Student: Which surface does this helical minibinder cover on its target, the alkaline phosphatase synthesis transcriptional regulatory protein SphR from Clostridium sp. C105KSO13?

Target sequence: MQKKITMIPAKTTPVLFFHGLVILTHHRQVLRNDMEISLSCSEFDILLYLAQQPGQVFTKTQLFQHLYQDELAVDIDNLIYCLIRSLRKKMEPDPRHPRYIHTVRGVGYKFEALSGK

Starting binder: SPGLTAEERYNYYALLAVALIRAARRRGDGPRAYRAVMDFFYEVLQRNENLSDDEIERRLARRIARAEGISEEEARRRVREWLREALRALAQ

Structure prediction before any mutation:
């Protein structure tokens, strides 16, 4: 029985292929259309974590714990906000109207790669 | 290619698409070519298609011809060159 395709790639997939965005998981490289995008280690890690679970909402605390494990931080919310802002600036076509990394107000962030409409 | 599971085929086409874009870029082809390659493979993956290399060449060449405003003959020549380079890169 053929499963409907929802663009939910497996976590171990060497390439995550979305509309207009490709993530080379093993090479830690990102392509947006025809441009290779340079990300910091933390920026790549947060993008990958979100992109491996499309549609799932992660709180700022969950994102912090994924990136830094049990490290202590004075202002987790500001740290994650700044990281997401920097990431969007680098990989979103318009960071003010994100196509991939969406804010879920009062909760956190999620990755969506909806078909263009 | 024949004999691959759906997961293996997904990974192969995604890697092939990246290699083709890089090959086109090295040969001086522009953003319309890159977009055509990405759109083609996005559709292939969405439809879970199983295509031979010749089918990829023919169908991608049609997209490139439309995108670049060139003949299908010239587009097929370019795509064949990109494929040769891309397949060599994937074999390494």
């Amino acid at each position: 029985m053929q499963k409907k395709i929802t663009m939910i790639p497996a976590k171990t997939t060497p390439v995550l292929f979305f509309h207009g965005l490709v993530i080379l998981t093993h090479h830690r490289q990102v392509l947006r259309n025809d441009m290779e995008i340079s990300l910091s280690c933390s920026e790549f890690d947060i993008l990958l974590y979100l992109a491996q679970q499309p549609g799932q909402v992660f709180t700022k605390t969950q994102l912090f714990q994924h990136l830094y494990q049990d490290e202590l931080a004075v202002d987790i919310d500001n740290l994650i906000y700044c990281l997401i802002r920097s990431l969007r600036k680098k990989m979103e076509p318009d960071p003010r109207h994100p196509r991939y990394i969406h804010t879920v107000r009062g909760v956190g962030y999620k990755f969506e790669a909806l078909s263009g409409k | 290619s024949p004999g691959l599971t759906a997961e293996e085929r997904y990974n192969y086409y995604a890697l092939l698409a990246v290699a083709l874009i890089r090959a086109a870029r090295r040969r001086g082809d522009g953003p319309r070519a890159y977009r055509a390659v990405m759109d083609f493979f996005y559709e292939v993956l969405q439809r879970n298609e199983n295509l031979s290399d010749d089918e990829i060449e023919r169908r991608l060449a049609r997209r490139i011809a439309r995108a670049e405003g060139i003949s299908e003959e010239e587009a097929r020549r370019r795509v064949r060159e990109w494929l040769r380079e891309a397949l060599r890169a994937l074999a390494q």

Tutor: Its first two helices cover largely hydrophobic strands, including the target's Val15, Phe17 and Leu24, and the neighbouring loops. All structures and outcomes here are computed predictions, not measurements.

Student: What do Y10S and A14H do? In binder helix 1, Tyr10 hydrogen-bonds to the backbone of target Phe17, and Ala14 packs against Val15 and Phe17.

Tutor: Predicted binding is reduced, and no reliable pose emerges. Serine may be too short or histidine too bulky; the pair cannot tell us which.

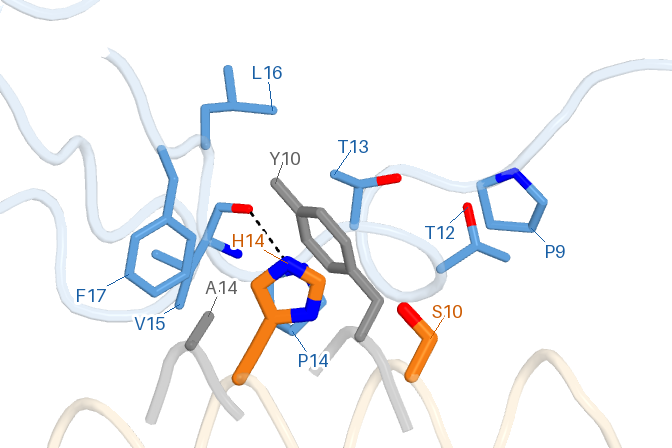
Y10S and A14H near target Val15 and Phe17, with old side chains gray, new ones orange and target residues blue. Dashes in these pictures mark polar contacts in a single prediction; only those that persist from model to model count as bonds in the text.

Student: And Y10F alone, at that same hydrogen-bonding tyrosine?

Tutor: It comes out behind in the prediction, with its placement uncertain. Phenylalanine lacks only the hydroxyl, suggesting that the bond to the target's backbone matters.

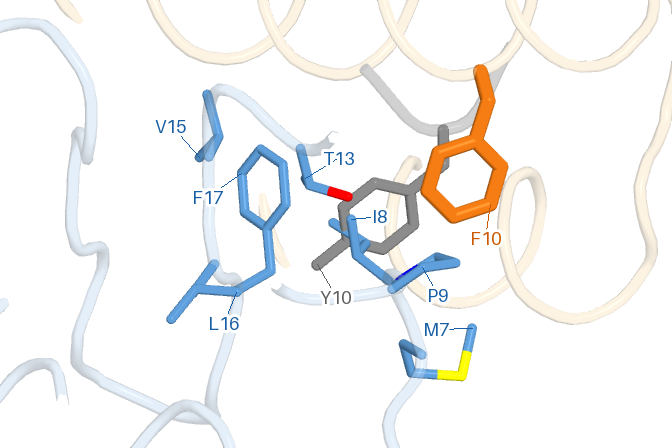
Y10F near target Val15, Leu16 and Phe17.

Student: What about A17S with L45M? Binder Ala17, in helix 1, and Leu45, in helix 2, both touch target Phe17.

Tutor: The predicted effect is negative, and the docking is unreliable. Either serine's polarity or methionine's flexibility might suit that ring poorly.

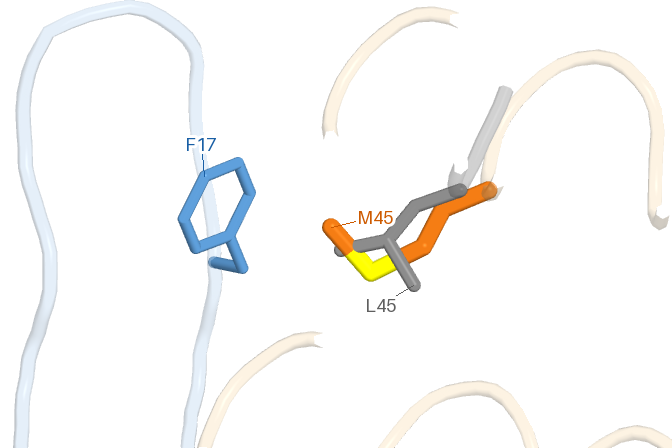
L45M beside target Phe17.

Student: Suppose the only mutation is L45T, at the leucine against target Phe17?

Tutor: This variant is expected to be a weaker binder. Without a trustworthy pose, the contacts offer no explanation.

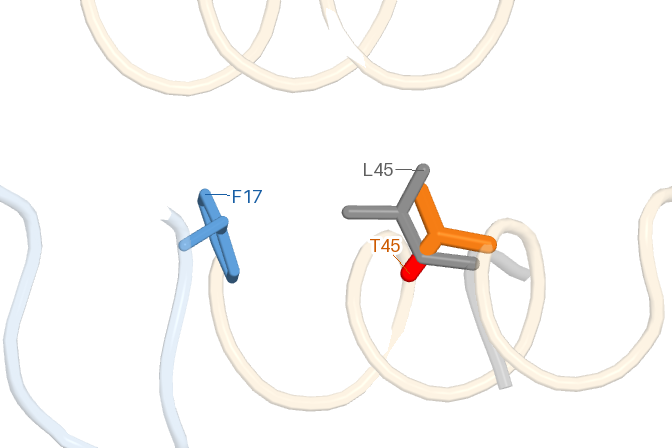
L45T beside target Phe17, overlaid on the earlier pose.

Student: How about L15A? The binder's Leu15, in helix 1, rests on target Val15.

Tutor: Predicted binding is reduced, with no clear binding mode. Alanine probably covers too little of that hydrophobic valine.

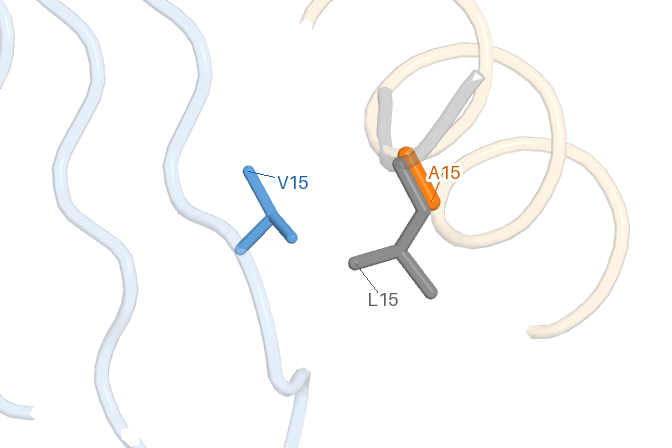
L15A beside target Val15.

Student: And A14V with L45K? Both original residues touch target Phe17, and Ala14 also meets Val15.

Tutor: The pair falls behind in the prediction and cannot be placed with confidence. Crowding by valine or a charge beside the ring could be responsible.

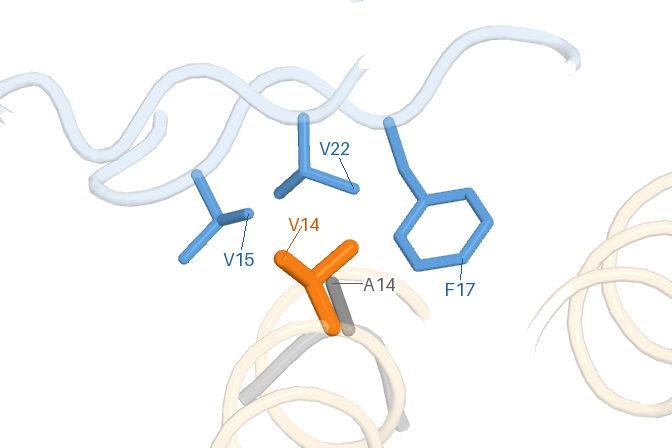
A14V near target Val15, Phe17 and Val22, overlaid on the earlier pose.

Student: What does L45I do to the leucine's contact with target Phe17?

Tutor: Predicted binding is essentially unchanged. Isoleucine, similarly sized and hydrophobic, keeps the contact. Binder Arg25 gains a hydrogen bond to the backbone of target Asp34, while binder Met38 trades Asn33 for Phe17. The starting design remains the current lead.

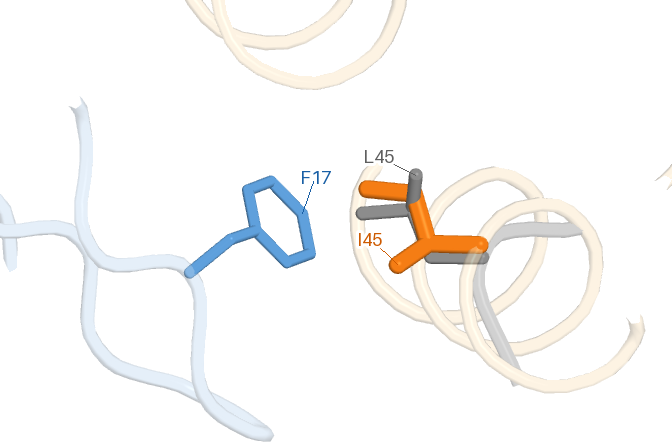
L45I beside target Phe17, with the old binder overlaid on the new pose.

Student: What of I21A with Y34R? Binder Ile21, in helix 1, has no steady contact, while Tyr34, in helix 2, lies against target Asp34.

Tutor: Predicted binding is improved, making this the current lead. Arg34 keeps the packing and adds a salt bridge to Asp34, which Ala21 just grazes. Binder Met38 exchanges Gly20 for Phe17. Charge pairing is a plausible cause, though the mutations arrive together.

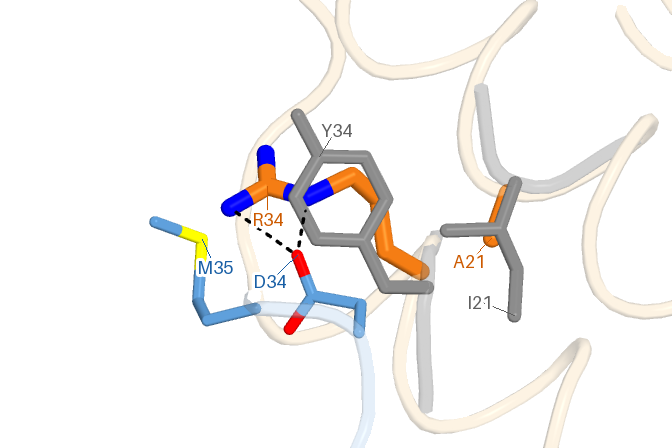
Y34R and I21A near target Asp34 and Met35.

Student: On that lead, what does L45F do where leucine meets target Phe17?

Tutor: It is expected to be a much weaker binder, and has no dependable pose. A second ring may be too large for the space.

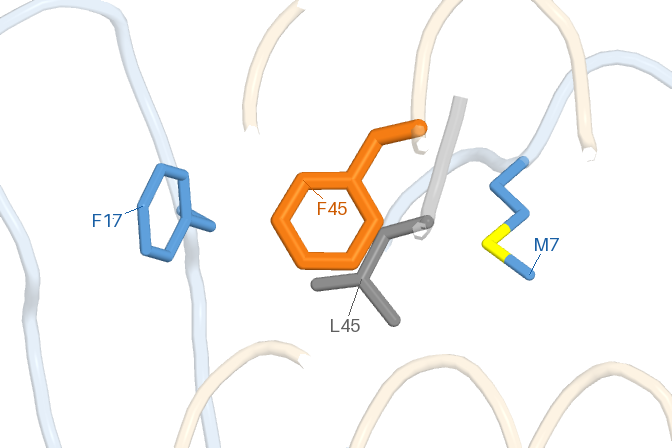
L45F near target Met7 and Phe17.

Student: And A14I with D39N? Binder Ala14 sits against target Val15 and Phe17; Asp39, in helix 2, only brushes His19.

Tutor: The predicted effect is strongly negative, and the pose is uncertain. Every larger residue at binder position 14 has fared badly, hinting at a tight fit, but each came with another mutation.

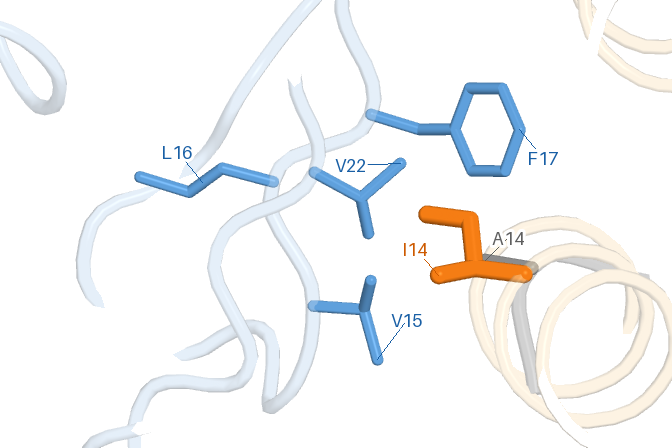
A14I near target Val15 and Phe17, overlaid on the earlier pose.

Student: What about A6P, early in binder helix 1, where alanine has no lasting target contact?

Tutor: The prediction is about level, so the current lead stays. Proline makes no steady contact either, and is often tolerated at a helix's start.

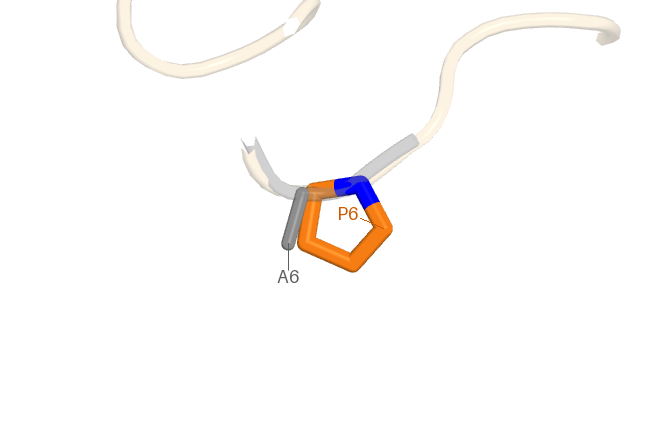
A6P, with no target residue close enough to show.

Student: How do N11Y and R35E fare? Binder Asn11, in helix 1, touches target Pro14, and Arg35, in helix 2, touches Asn33.

Tutor: They come out behind in the prediction. Tyr11 reaches Pro14 and Val15, but Glu35 loses contact and the binder shifts. Its Tyr10 gains Val15 and its Arg25 pairs with Asp34, while Leu15, Val18 and Arg22 let go of target Val15, Leu24 and Gln29, respectively. Those losses apparently outweigh the gains.

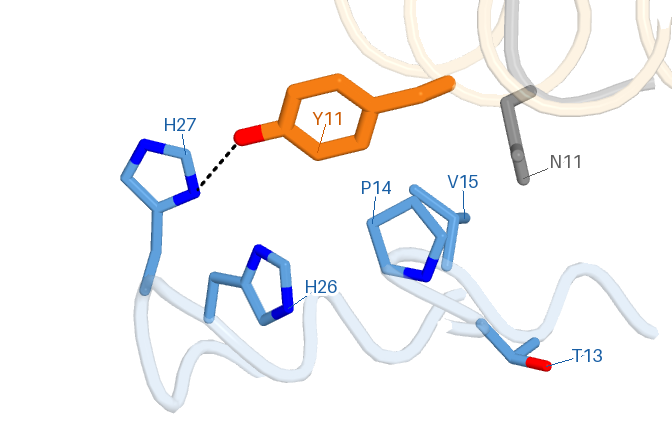
N11Y near target Thr13, Pro14 and Val15.

Student: What does L45T do in the current lead, where leucine still packs on target Phe17?

Tutor: Predicted binding is greatly improved, and this becomes the current lead. Thr45 keeps the contact, and binder Phe41 now joins it on the ring, perhaps because threonine leaves room. The same mutation was unfavorable before I21A and Y34R, so its effect depends on the rest of the binder.

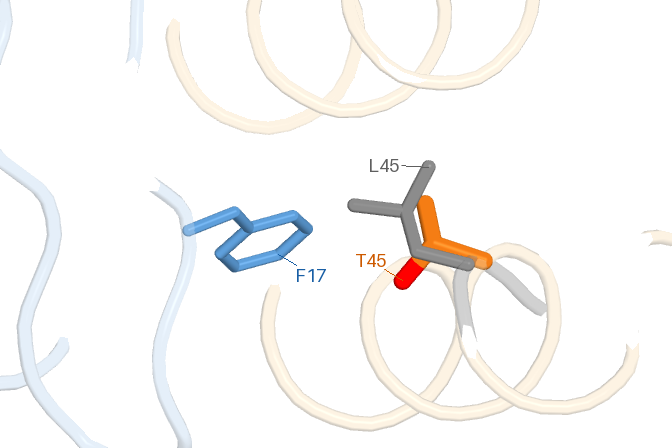
L45T beside target Phe17.

Student: And N11D with Y42T? Binder Asn11 now touches target Pro14 and Val15; Tyr42, in helix 2, spans Phe17, Phe18 and His19.

Tutor: Predicted binding is sharply reduced, leaving no credible pose. Losing the broad ring or placing a charge against nonpolar residues could each explain it.

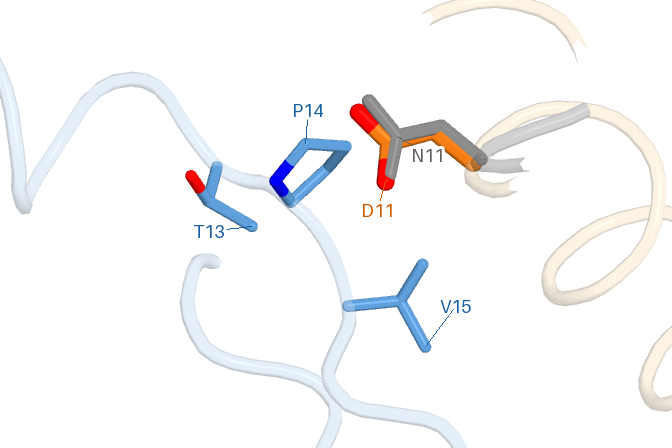
N11D near target Pro14 and Val15, overlaid on the earlier pose.

Student: What about Y12F with L90M? Neither binder residue, in helices 1 and 4, steadily touches the target.

Tutor: The variant comes out ahead in the prediction and is the new current lead. Neither replacement makes steady contact, so the interface does not explain the gain.

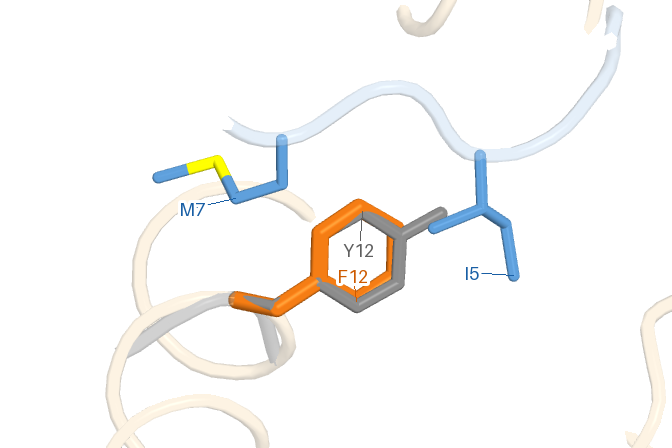
Y12F near target Ile5 and Met7, with the old binder overlaid on the new pose.

Student: How does R22Y fare? Binder Arg22, in helix 1, hydrogen-bonds to target Gln29 and forms a salt bridge with Glu36.

Tutor: The predicted effect is strongly negative. Tyrosine merely skims Gln29, Leu31 and Glu36. The binder shifts, its Asn11 leaving Val15, its Ala17 leaving Phe17 and its Arg25 losing a salt bridge to Glu36. Arginine's charge and reach seem to anchor this edge.

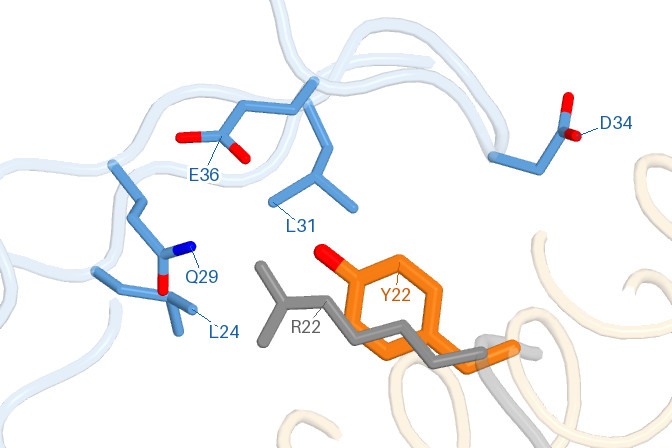
R22Y near target Gln29, Leu31 and Glu36.

Student: And R34Y, at the binder arginine that packs and pairs with target Asp34?

Tutor: Expect a much weaker binder. Tyrosine touches Asn33 and Asp34 and hydrogen-bonds to the Asn33 backbone, but cannot form the salt bridge. The pose moves, separating binder Asn11 from Val15 and Arg25 from Met35 and Glu36. This lone reversal supports a real contribution from Arg34.

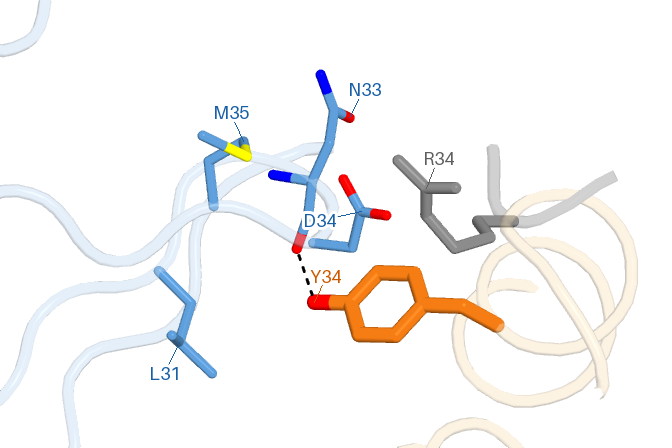
R34Y near target Asn33, Asp34 and Met35.

Student: What about F12K with A21V? Binder Phe12 has no steady contact, and Ala21 scarcely reaches target Asp34.

Tutor: Predicted binding is reduced. Lys12 makes no steady contact, while Val21 packs on Asp34 and the pose shifts. Binder Val18 and Met38 gain Val22, but Arg25 loses Met35 and Met38 loses Asp34. Valine may crowd this loop, although lysine could share the blame.

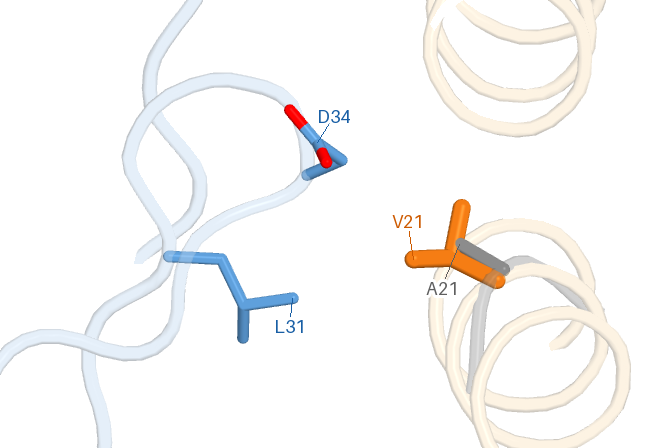
A21V near target Leu31 and Asp34, with the old binder overlaid on the new pose.

Student: Which design is best overall?

Tutor: The one carrying Y12F, I21A, Y34R, L45T and L90M. It has a confidently modelled interface and is expected to be a much stronger binder than the start.

Final binder: SPGLTAEERYNFYALLAVALARAARRRGDGPRARRAVMDFFYEVTQRNENLSDDEIERRLARRIARAEGISEEEARRRVREWLREALRAMAQ

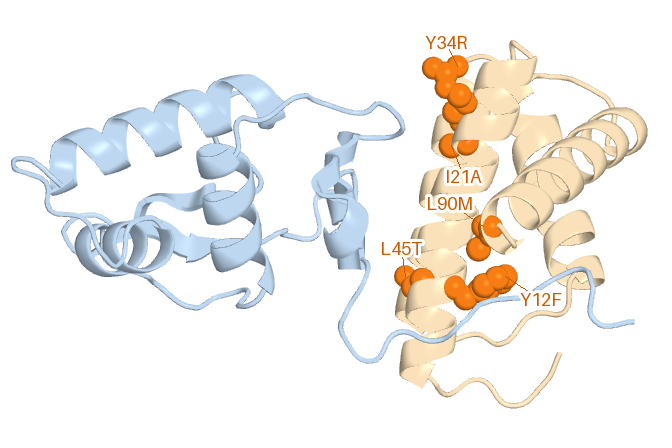
The final complex, with the target pale blue, the binder pale orange and the mutated side chains as orange spheres.

Student: So what does this target want from a binder?

Tutor: The predictions favor enclosing target Phe17 with binder Tyr10, Ala14, Ala17, Met38, Phe41, Tyr42 and Thr45, keeping Tyr10's hydroxyl for the backbone hydrogen bond. Binder Leu15 and Val18 supply hydrophobic cover for target Val15 and Leu24, with Asn11 against Pro14 and Val15. At the acidic loop they favor arginines: binder Arg34 for target Asp34, and Arg22 and Arg25 for Glu36.

They argue against tyrosine at binder positions 22 and 34, shortening Leu15, and phenylalanine at 45, where threonine helps only in the later background. More tentatively, since the evidence comes from paired mutations, they favor keeping positions 14 and 21 small and position 42 aromatic.